# Fitting a small helical binder to TonB

The surface that this binder covered was mostly helical, with a short strand alongside. It was rich in arginine and lysine, mixed with a few glutamates and nonpolar side chains. It belonged to the energy transducer TonB from Chromatiales, and the binder was a 63-residue miniprotein. All structures and outcomes here were computed, and none was measured in an experiment.

Target sequence: MEADESPERVSEAATDTAADEATAAQASAESDAPTTEPGFSAGYLDNPPPAYPRASQRLREEGEVRLRVVVDREGKPVTWSVVQSSGHERLDRAAKEAVAKWRFDPATRGGEPVRGEVIVPLQFTLR

Starting binder: HFNYYRFMLENVRKGNSFEEAEDLIEEYLDRIGASEEEKKEAIRIADRSADAAMLYYYVYERR

The two are predicted to dock like this:
Amino acid sequence: MEADESPERVSEAATDTAADEATAAQASAESDAPTTEPGFSAGYLDNPPPAYPRASQRLREEGEVRLRVVVDREGKPVTWSVVQSSGHERLDRAAKEAVAKWRFDPATRGGEPVRGEVIVPLQFTLR
Amino acid sequence: HFNYYRFMLENVRKGNSFEEAEDLIEEYLDRIGASEEEKKEAIRIADRSADAAMLYYYVYERR
Repeated sequence: MEADESPERVSEAATDTAADEATAAQASAESDAPTTEPGFSAGYLDNPPPAYPRASQRLREEGEVRLRVVVDREGKPVTWSVVQSSGHERLDRAAKEAVAKWRFDPATRGGEPVRGEVIVPLQFTLR
Repeated sequence: HFNYYRFMLENVRKGNSFEEAEDLIEEYLDRIGASEEEKKEAIRIADRSADAAMLYYYVYERR
């Protein structure tokens, strides 16, 4: 009635050694390797602009929101915060609502996807 | 008694906008006779709850 033997014993030994070397190499590469920040503008990402709030249109509220967005290795946002308000809470909320649904090209270090952050400017302008 | 987090999460799940959810909150506060200061505080709480609800929904539920 004992639990089965771990089937990963052979794999674990080889994996541990390779993982240790890969981790050390990756840490060193992160120190010196070229990096990119997350991207959000490529057409294939299909990141729609924020909806312009109806109340803001009536009140003629305009401005730019700058959001700090943390993006995971898969290109998905994991948190967002306002680093520069548009001056209007309604616009700031609309910007956050849009970005929460976006997809990003992930940050890279040495060509490998890593968690990163990017500043996203979102302009609200009435024509 | 009003659970802002649960309410905002339900709206995110339905695809409703912040504007729609906050309109409903304001309707509720008007029905119970809330002061202008109470409405301002409620909207501040709703905004924080909306951020948490979006974080939970898009990062954890939908992933």

At the outset, the binder's second helix placed Phe18 against target Arg93 and Glu97, while its acidic residues paired with target Arg54 and Arg93. Its third helix ran from target Arg93 past Lys96 and Trp80 to Ala100 and Val78. A script chose the swaps, making each variant from the best design so far, called the reference.

## The binder helices around target Arg93

In complex with the target, p.Phe18Trp + p.Asp51Leu was predicted to reduce affinity. Binder Phe18 had rested against target Arg93 and Glu97, and binder Asp51 had formed a salt bridge with target Lys96. The variant could not be placed reliably. Either the larger ring or the missing charge could have been responsible, and the starting design remained the reference.

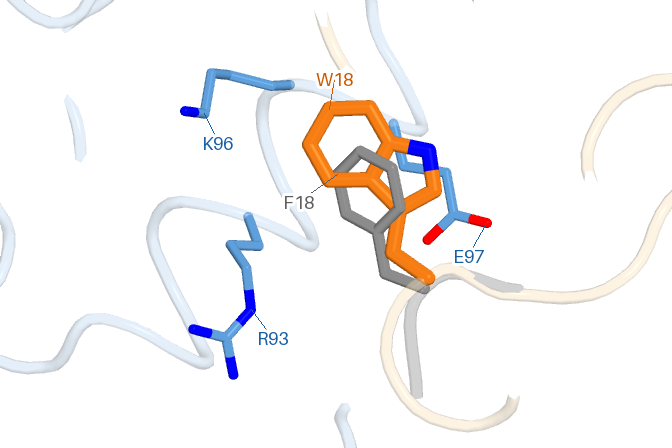
The p.Phe18Trp swap overlaid on the reference pose, with the old side chain gray, the new one orange, and target Arg93, Lys96 and Glu97 blue. The close-ups each come from a single predicted structure, whose polar contacts are dashed; only those that persist from model to model count as bonds in the text.

With p.Ser17Gln + p.Glu22Met, the binder was expected to bind the target more readily. Binder Gln17 grazed target Ala51 as well as Glu97. Position 22 gave up its salt bridge to target Arg93, and the methionine found no lasting partner. Yet that arginine gained a backbone hydrogen bond with binder Asp47 and a salt bridge with binder Asp51, so releasing it may have let it engage the third helix more fully. Both swaps entered the reference.

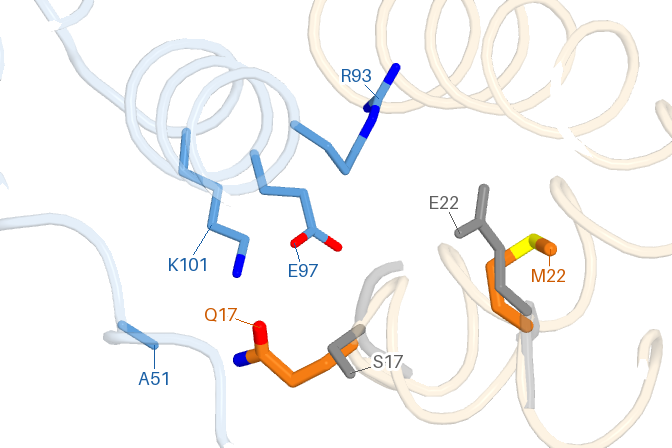
The p.Ser17Gln + p.Glu22Met swaps beside target Ala51, Arg93 and Glu97.

When p.Glu19Ser + p.Asp51Glu was modeled, the complex was strongly destabilized. Binder Glu19 had lain against target Pro53 and Arg54 and hydrogen-bonded to the backbone of Arg54 and Ala55, while binder Asp51 had paired with target Arg93 and Lys96. No dependable arrangement emerged, perhaps because serine fell short of that backbone and nothing compensated. The reference was unchanged.

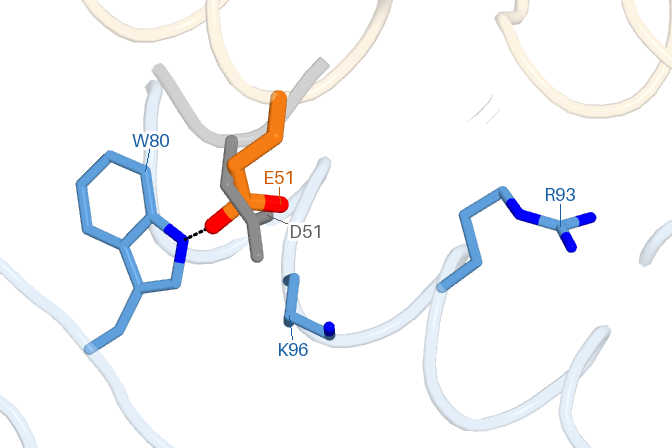
The p.Asp51Glu swap with target Trp80, Arg93 and Lys96.

The p.Gln17Thr + p.Glu19Asp + p.Glu20Asp + p.Tyr60Lys variant seemed, in the model, to bind less strongly than the reference. Binder Asp19 paired with target Arg93 and binder Asp20 with target Arg54. Binder Thr17 only brushed target Glu97, and position 60 stayed out of contact. The new salt bridges apparently did not repay the losses: position 19 left the target's Pro53–Ala55 stretch, and target Arg93 lost its recently gained links to binder Asp47 and Asp51. The variant was dropped.

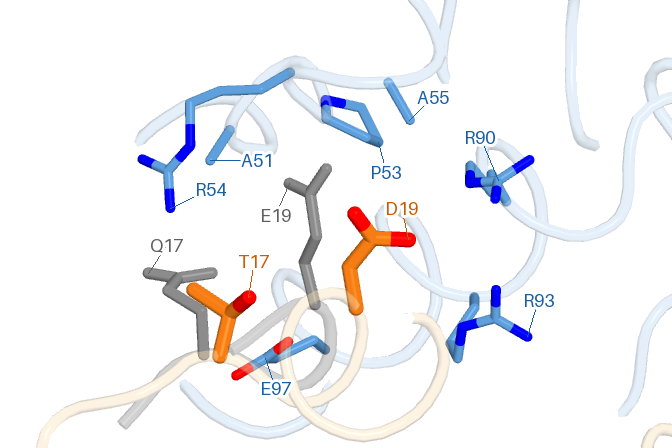
The p.Glu19Asp + p.Gln17Thr swaps near target Pro53, Arg54, Ala55, Arg93 and Glu97.

## The third helix and the surface around target Trp80

Under p.Gln17His + p.Ala50Ser + p.Leu55Thr + p.Tyr58Ala, the predicted interface became much weaker. Binder positions 17 and 50 had made only glancing contacts, but Leu55 had leaned on target Trp80, and Tyr58 on target Ala100 and Lys101. Shrinking those side chains plausibly removed useful nonpolar surface. The variant had no trustworthy placement and was set aside.

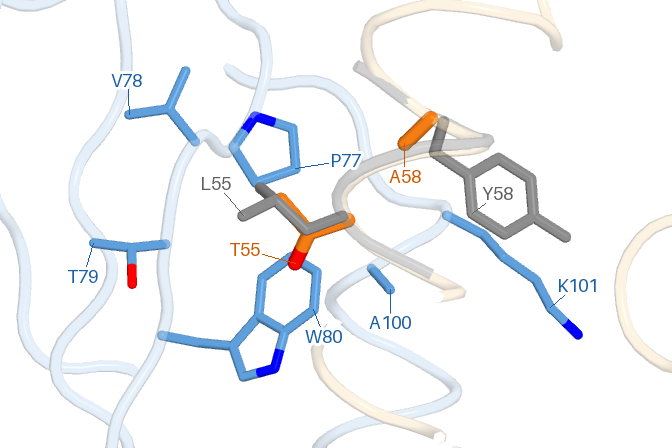
The p.Tyr58Ala + p.Leu55Thr swaps on the reference pose, with target Trp80, Ala100 and Lys101.

As far as predicted binding went, p.Glu19Ser + p.Asp51Glu + p.Met54Ile + p.Arg63Glu was highly beneficial. The binder shifted on the target. Its Ser19 now met target Arg90 instead of the Pro53–Ala55 stretch. Its longer Glu51 no longer paired with target Arg93, but kept the Lys96 salt bridge, lay against Trp80 and Lys96, and hydrogen-bonded to Trp80. Binder Ile54 touched target Glu97, a narrower footprint than methionine's. At the binder's tail, Glu63 formed a salt bridge with target Lys76, where arginine had offered a like charge.

In the new pose, binder Met22 reached target Arg93, binder Asp23 paired with target Arg90, and binder Leu55 added target Ala100. Binder Val59 left target Val78, and binder Asp47 lost its backbone hydrogen bond. The swaps at 19 and 51 had fared very badly as a pair, so the change at 54, at 63 or at both made the difference, possibly by favoring the shift. All four were carried forward.

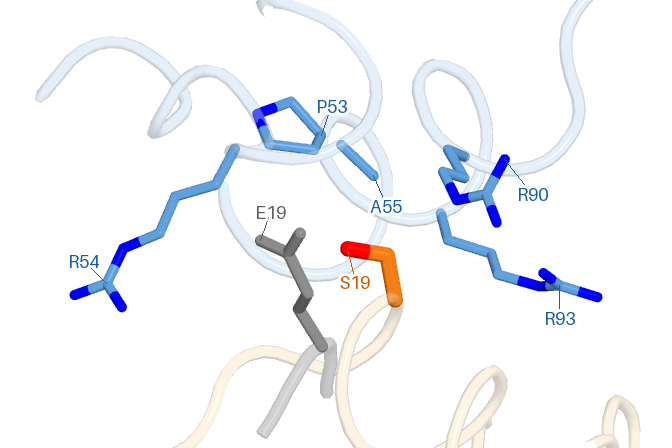
The p.Glu19Ser swap among target Pro53, Arg54, Ala55 and Arg90.

For the binder on its target, p.Glu51Tyr + p.Glu63Arg was computed to lower affinity sharply. It removed the acids that had paired with target Lys96 and Lys76 and returned a positive charge to the tail. No clear binding mode remained, consistent with those lysines preferring acidic partners, and the reference stood.

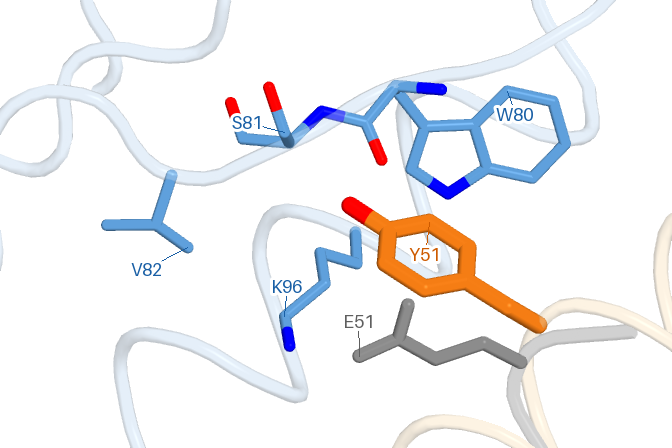
The p.Glu51Tyr swap next to target Trp80 and Lys96.

Carrying p.Asn16Gln + p.Gln17Tyr + p.Ser19Phe + p.Asp47His, the binder was predicted to bind far less readily. Its loop residues 16 and 17 had only skimmed the target, whereas Ser19 had sat against target Arg90 and Asp47 had paired with target Arg93. Crowding by phenylalanine or loss of the acid might explain why the pose became uncertain. None of the swaps was kept.

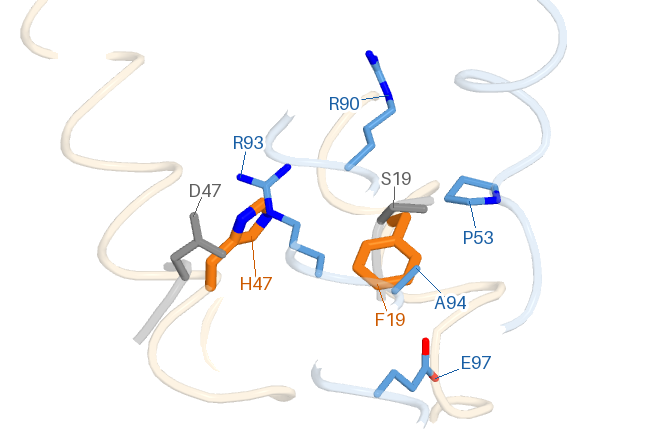
The p.Ser19Phe + p.Asp47His swaps on the reference pose, near target Arg90 and Arg93.

Modeling p.Ile54Glu + p.Tyr58Asp left the complex greatly destabilized. Both binder residues had touched target Glu97. Tyr58 had also hydrogen-bonded to it, covered target Ala100 and Lys101, and made a backbone hydrogen bond with target Arg103. New acids beside a glutamate probably added repulsion while stripping away packing. The variant lacked a credible pose and was discarded.

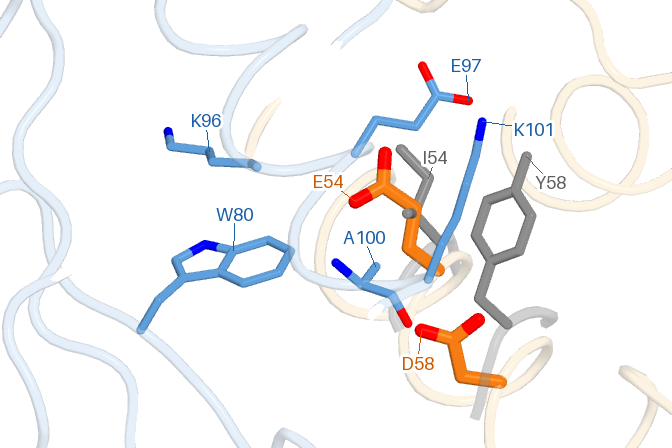
The p.Tyr58Asp + p.Ile54Glu swaps on the reference pose, facing target Glu97, Ala100 and Lys101.

The prediction suggested that p.Ile43Tyr + p.Leu55Ile + p.Tyr58Gln + p.Val59Gln bound much less strongly than the reference, which stayed. Binder Ile43 had hardly reached target Arg93, but Leu55 had nestled among target Pro77, Trp80 and Ala100, and Val59 against target Lys76 and Pro77. Reshaping position 55 while giving 58 and 59 polar amides may have spoiled this largely nonpolar strip, although no reliable structure showed how.

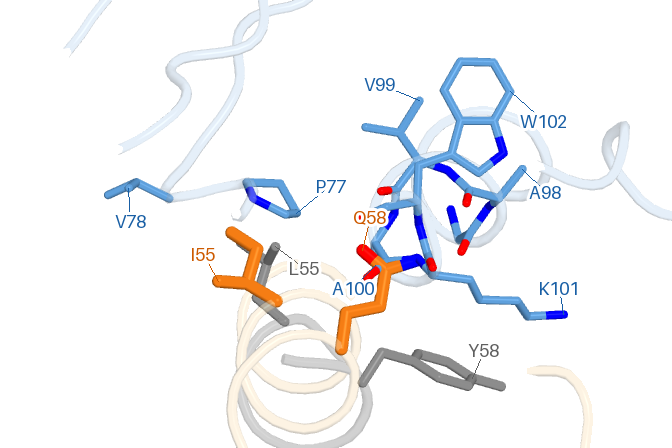
The p.Tyr58Gln + p.Leu55Ile swaps on the reference pose, with target Pro77, Glu97, Ala100 and Lys101.

Under p.Gln17Asn + p.Phe18Tyr + p.Glu51Gln + p.Leu55Lys, the modeled interface weakened severely. Glutamine at binder position 51 could still hydrogen-bond in principle, but could not form a salt bridge with target Lys96. Binder Lys55 brought a charge to a nonpolar site. With the pose unresolved, these likely costs could not be separated from the subtler changes near target Glu97. The reference was retained.

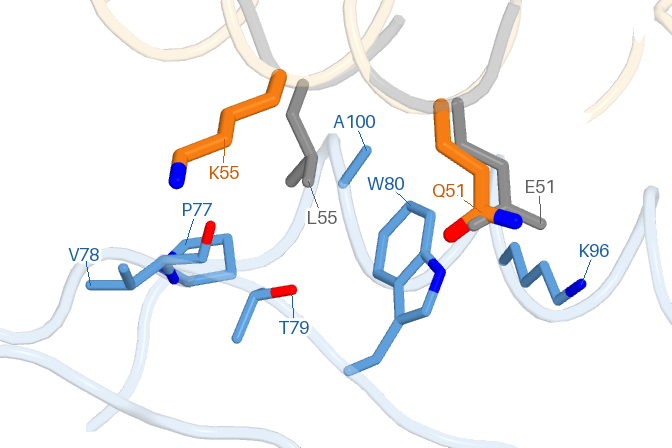
The p.Leu55Lys + p.Glu51Gln swaps on the reference pose, beside target Pro77, Trp80, Lys96 and Ala100.

For expected binding, p.Leu55Tyr + p.Glu63His was very detrimental. Tyrosine may have been too bulky for leucine's place among target Pro77, Trp80 and Ala100, and histidine lacked the negative charge that had attracted target Lys76. The model gave no firm placement, and neither swap survived.

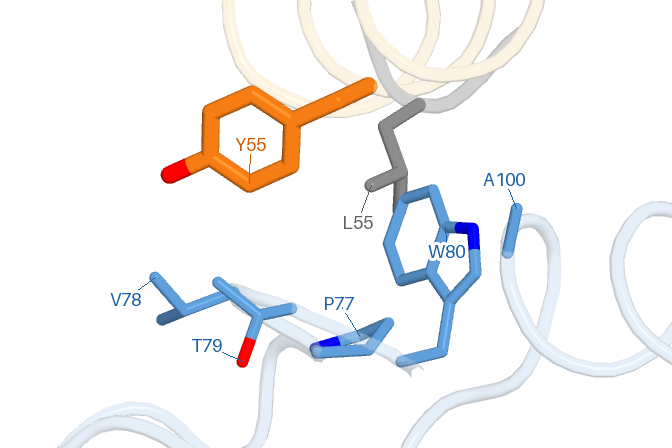
The p.Leu55Tyr swap with target Pro77, Trp80 and Ala100.

## Along the target helix from Glu89 to Lys101

Within the complex, p.Ser19Asp + p.Asp47Glu + p.Glu51Gln + p.Tyr58Trp brought a large predicted drop in affinity. The binder kept an acid at 47, previously paired with target Arg93, and gained one where Ser19 had met target Arg90. But it again lost the charge facing target Lys96, and tryptophan lacked tyrosine's hydroxyl near target Glu97. Any of the swaps might have unsettled the pose, which was poorly defined. The reference held.

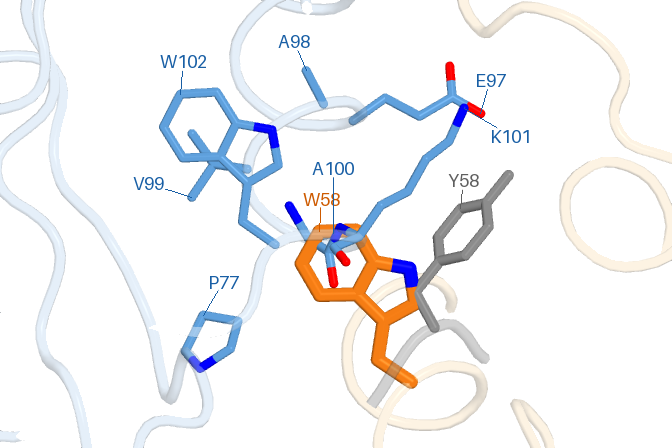
The p.Tyr58Trp swap on the reference pose, against target Glu97, Ala100 and Lys101.

With p.Asp47Trp + p.Glu63Asp, the binder was computed to engage the target much less readily. Tryptophan removed a like charge near target Glu89, but also the acid paired with target Arg93. Aspartate preserved the tail's charge with less reach toward target Lys76. Lost charge pairing was a plausible reason that no convincing complex emerged, and both swaps were left behind.

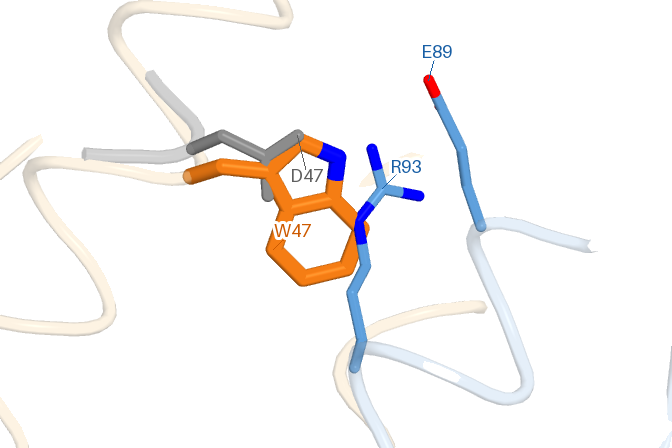
The p.Asp47Trp swap on the reference pose, near target Glu89 and Arg93.

When p.Phe18Asn + p.Met22Tyr was modeled, the complex became far less stable. Both original binder side chains had pressed against target Arg93, and Phe18 also against target Glu97. Long charged residues have hydrocarbon stems that suit such packing, which a small amide and a rigid ring perhaps could not reproduce. The binder's position was left in doubt, and the reference remained.

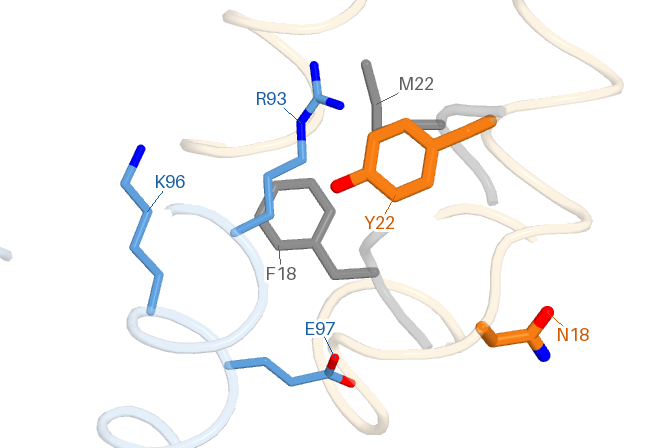
The p.Phe18Asn + p.Met22Tyr swaps on the reference pose, with target Arg93, Lys96 and Glu97.

By prediction, p.Glu51Phe + p.Tyr58Glu appeared to bind far more weakly than the reference. It put a ring where an acid had met target Trp80 and Lys96, and an acid where a ring had met target Glu97 and Ala100. The chemistry was probably mismatched at one or both sites. The variant found no settled pose and was rejected.

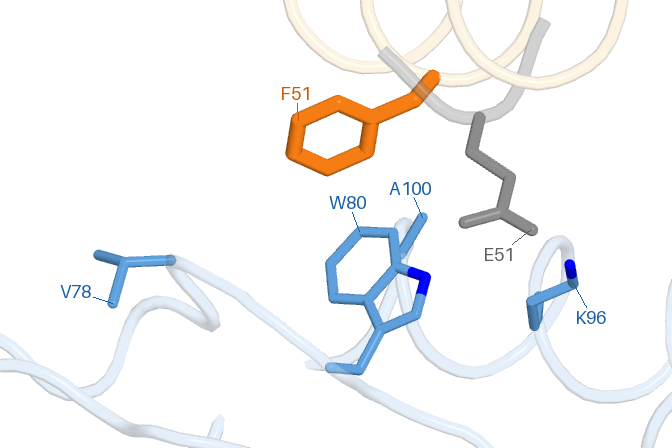
The p.Glu51Phe swap among target Val78, Trp80, Lys96 and Ala100.

Under p.Met22Leu + p.Glu51Asp, the computed interface grew much weaker. Both swaps were conservative, yet the binder could no longer be placed with confidence. Aspartate may have been too short to reach target Trp80 and Lys96 together, or branched leucine may have fitted target Arg93 less well than flexible methionine. Neither was adopted.

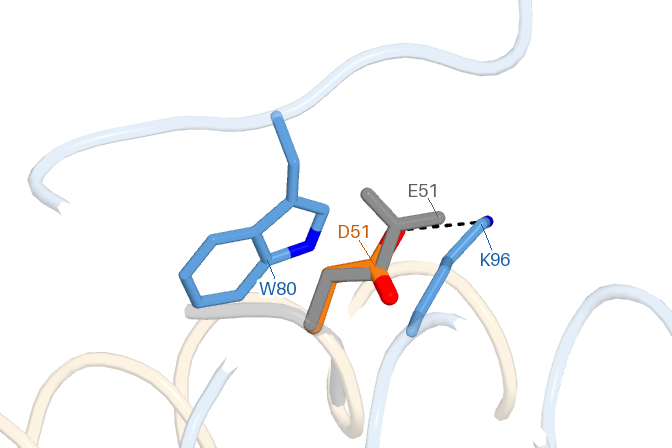
The p.Glu51Asp swap beside target Trp80 and Lys96.

In terms of predicted binding, p.Gln17Asp + p.Met22Val + p.Glu51Asp + p.Glu63Asn was strongly detrimental. It shortened the side chains that had met target Arg93, Trp80 and Lys96, neutralized the partner of target Lys76, and added an acid near target Glu97. Without a dependable pose, the contacts could not single out a cause. The reference was kept.

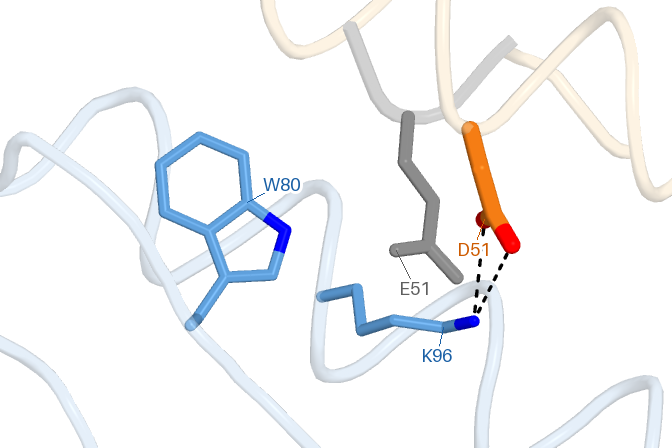
Target Trp80 and Lys96 around the p.Glu51Asp swap.

## The interface as a whole

The best design overall carried p.Ser17Gln + p.Glu19Ser + p.Glu22Met + p.Asp51Glu + p.Met54Ile + p.Arg63Glu. It was predicted to bind far better than the starting binder, with a confidently modeled interface.

Final binder: HFNYYRFMLENVRKGNQFSEAMDLIEEYLDRIGASEEEKKEAIRIADRSAEAAILYYYVYERE

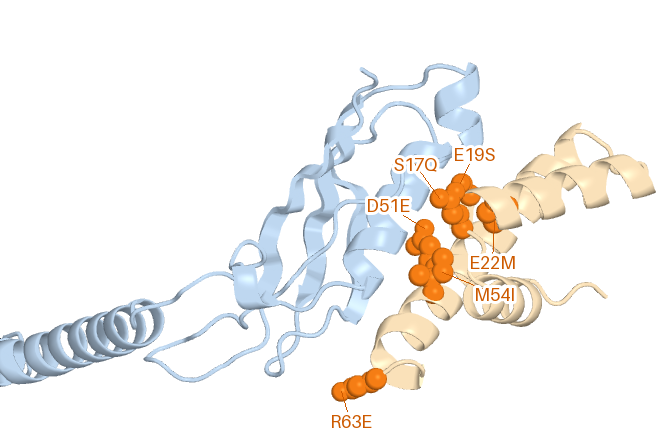
The whole final complex, with the target pale blue, the binder pale orange, and side chains that differ from the start as orange spheres.

The predictions favored acids placed to meet the target's basic residues. Binder Glu20, Asp23, Asp47, Glu51 and Glu63 paired with target Arg54, Arg90, Arg93, Lys96 and Lys76, respectively. Reach seemed to matter at position 51, where glutamate also hydrogen-bonded to target Trp80. Every variant that replaced it fared far worse, although always with other swaps alongside.

They also favored well-fitted packing: Phe18 and a flexible Met22 against target Arg93, a small Ser19 by target Arg90, and Ile54 on target Glu97. Further along the binder, aliphatic Leu55 and Val59 covered the area around target Pro77, while Tyr58 supplied both a ring and hydrogen bonding.

The modeled outcomes argued against acids at binder positions 54 and 58, polar or bulky residues at 55, replacing Phe18 or Tyr58, and removing the acids at 47, 51 and 63. No swap was tested alone, so these preferences were inferences from combinations. Above all, the predictions favored matching charges and snug packing that worked together in the same pose.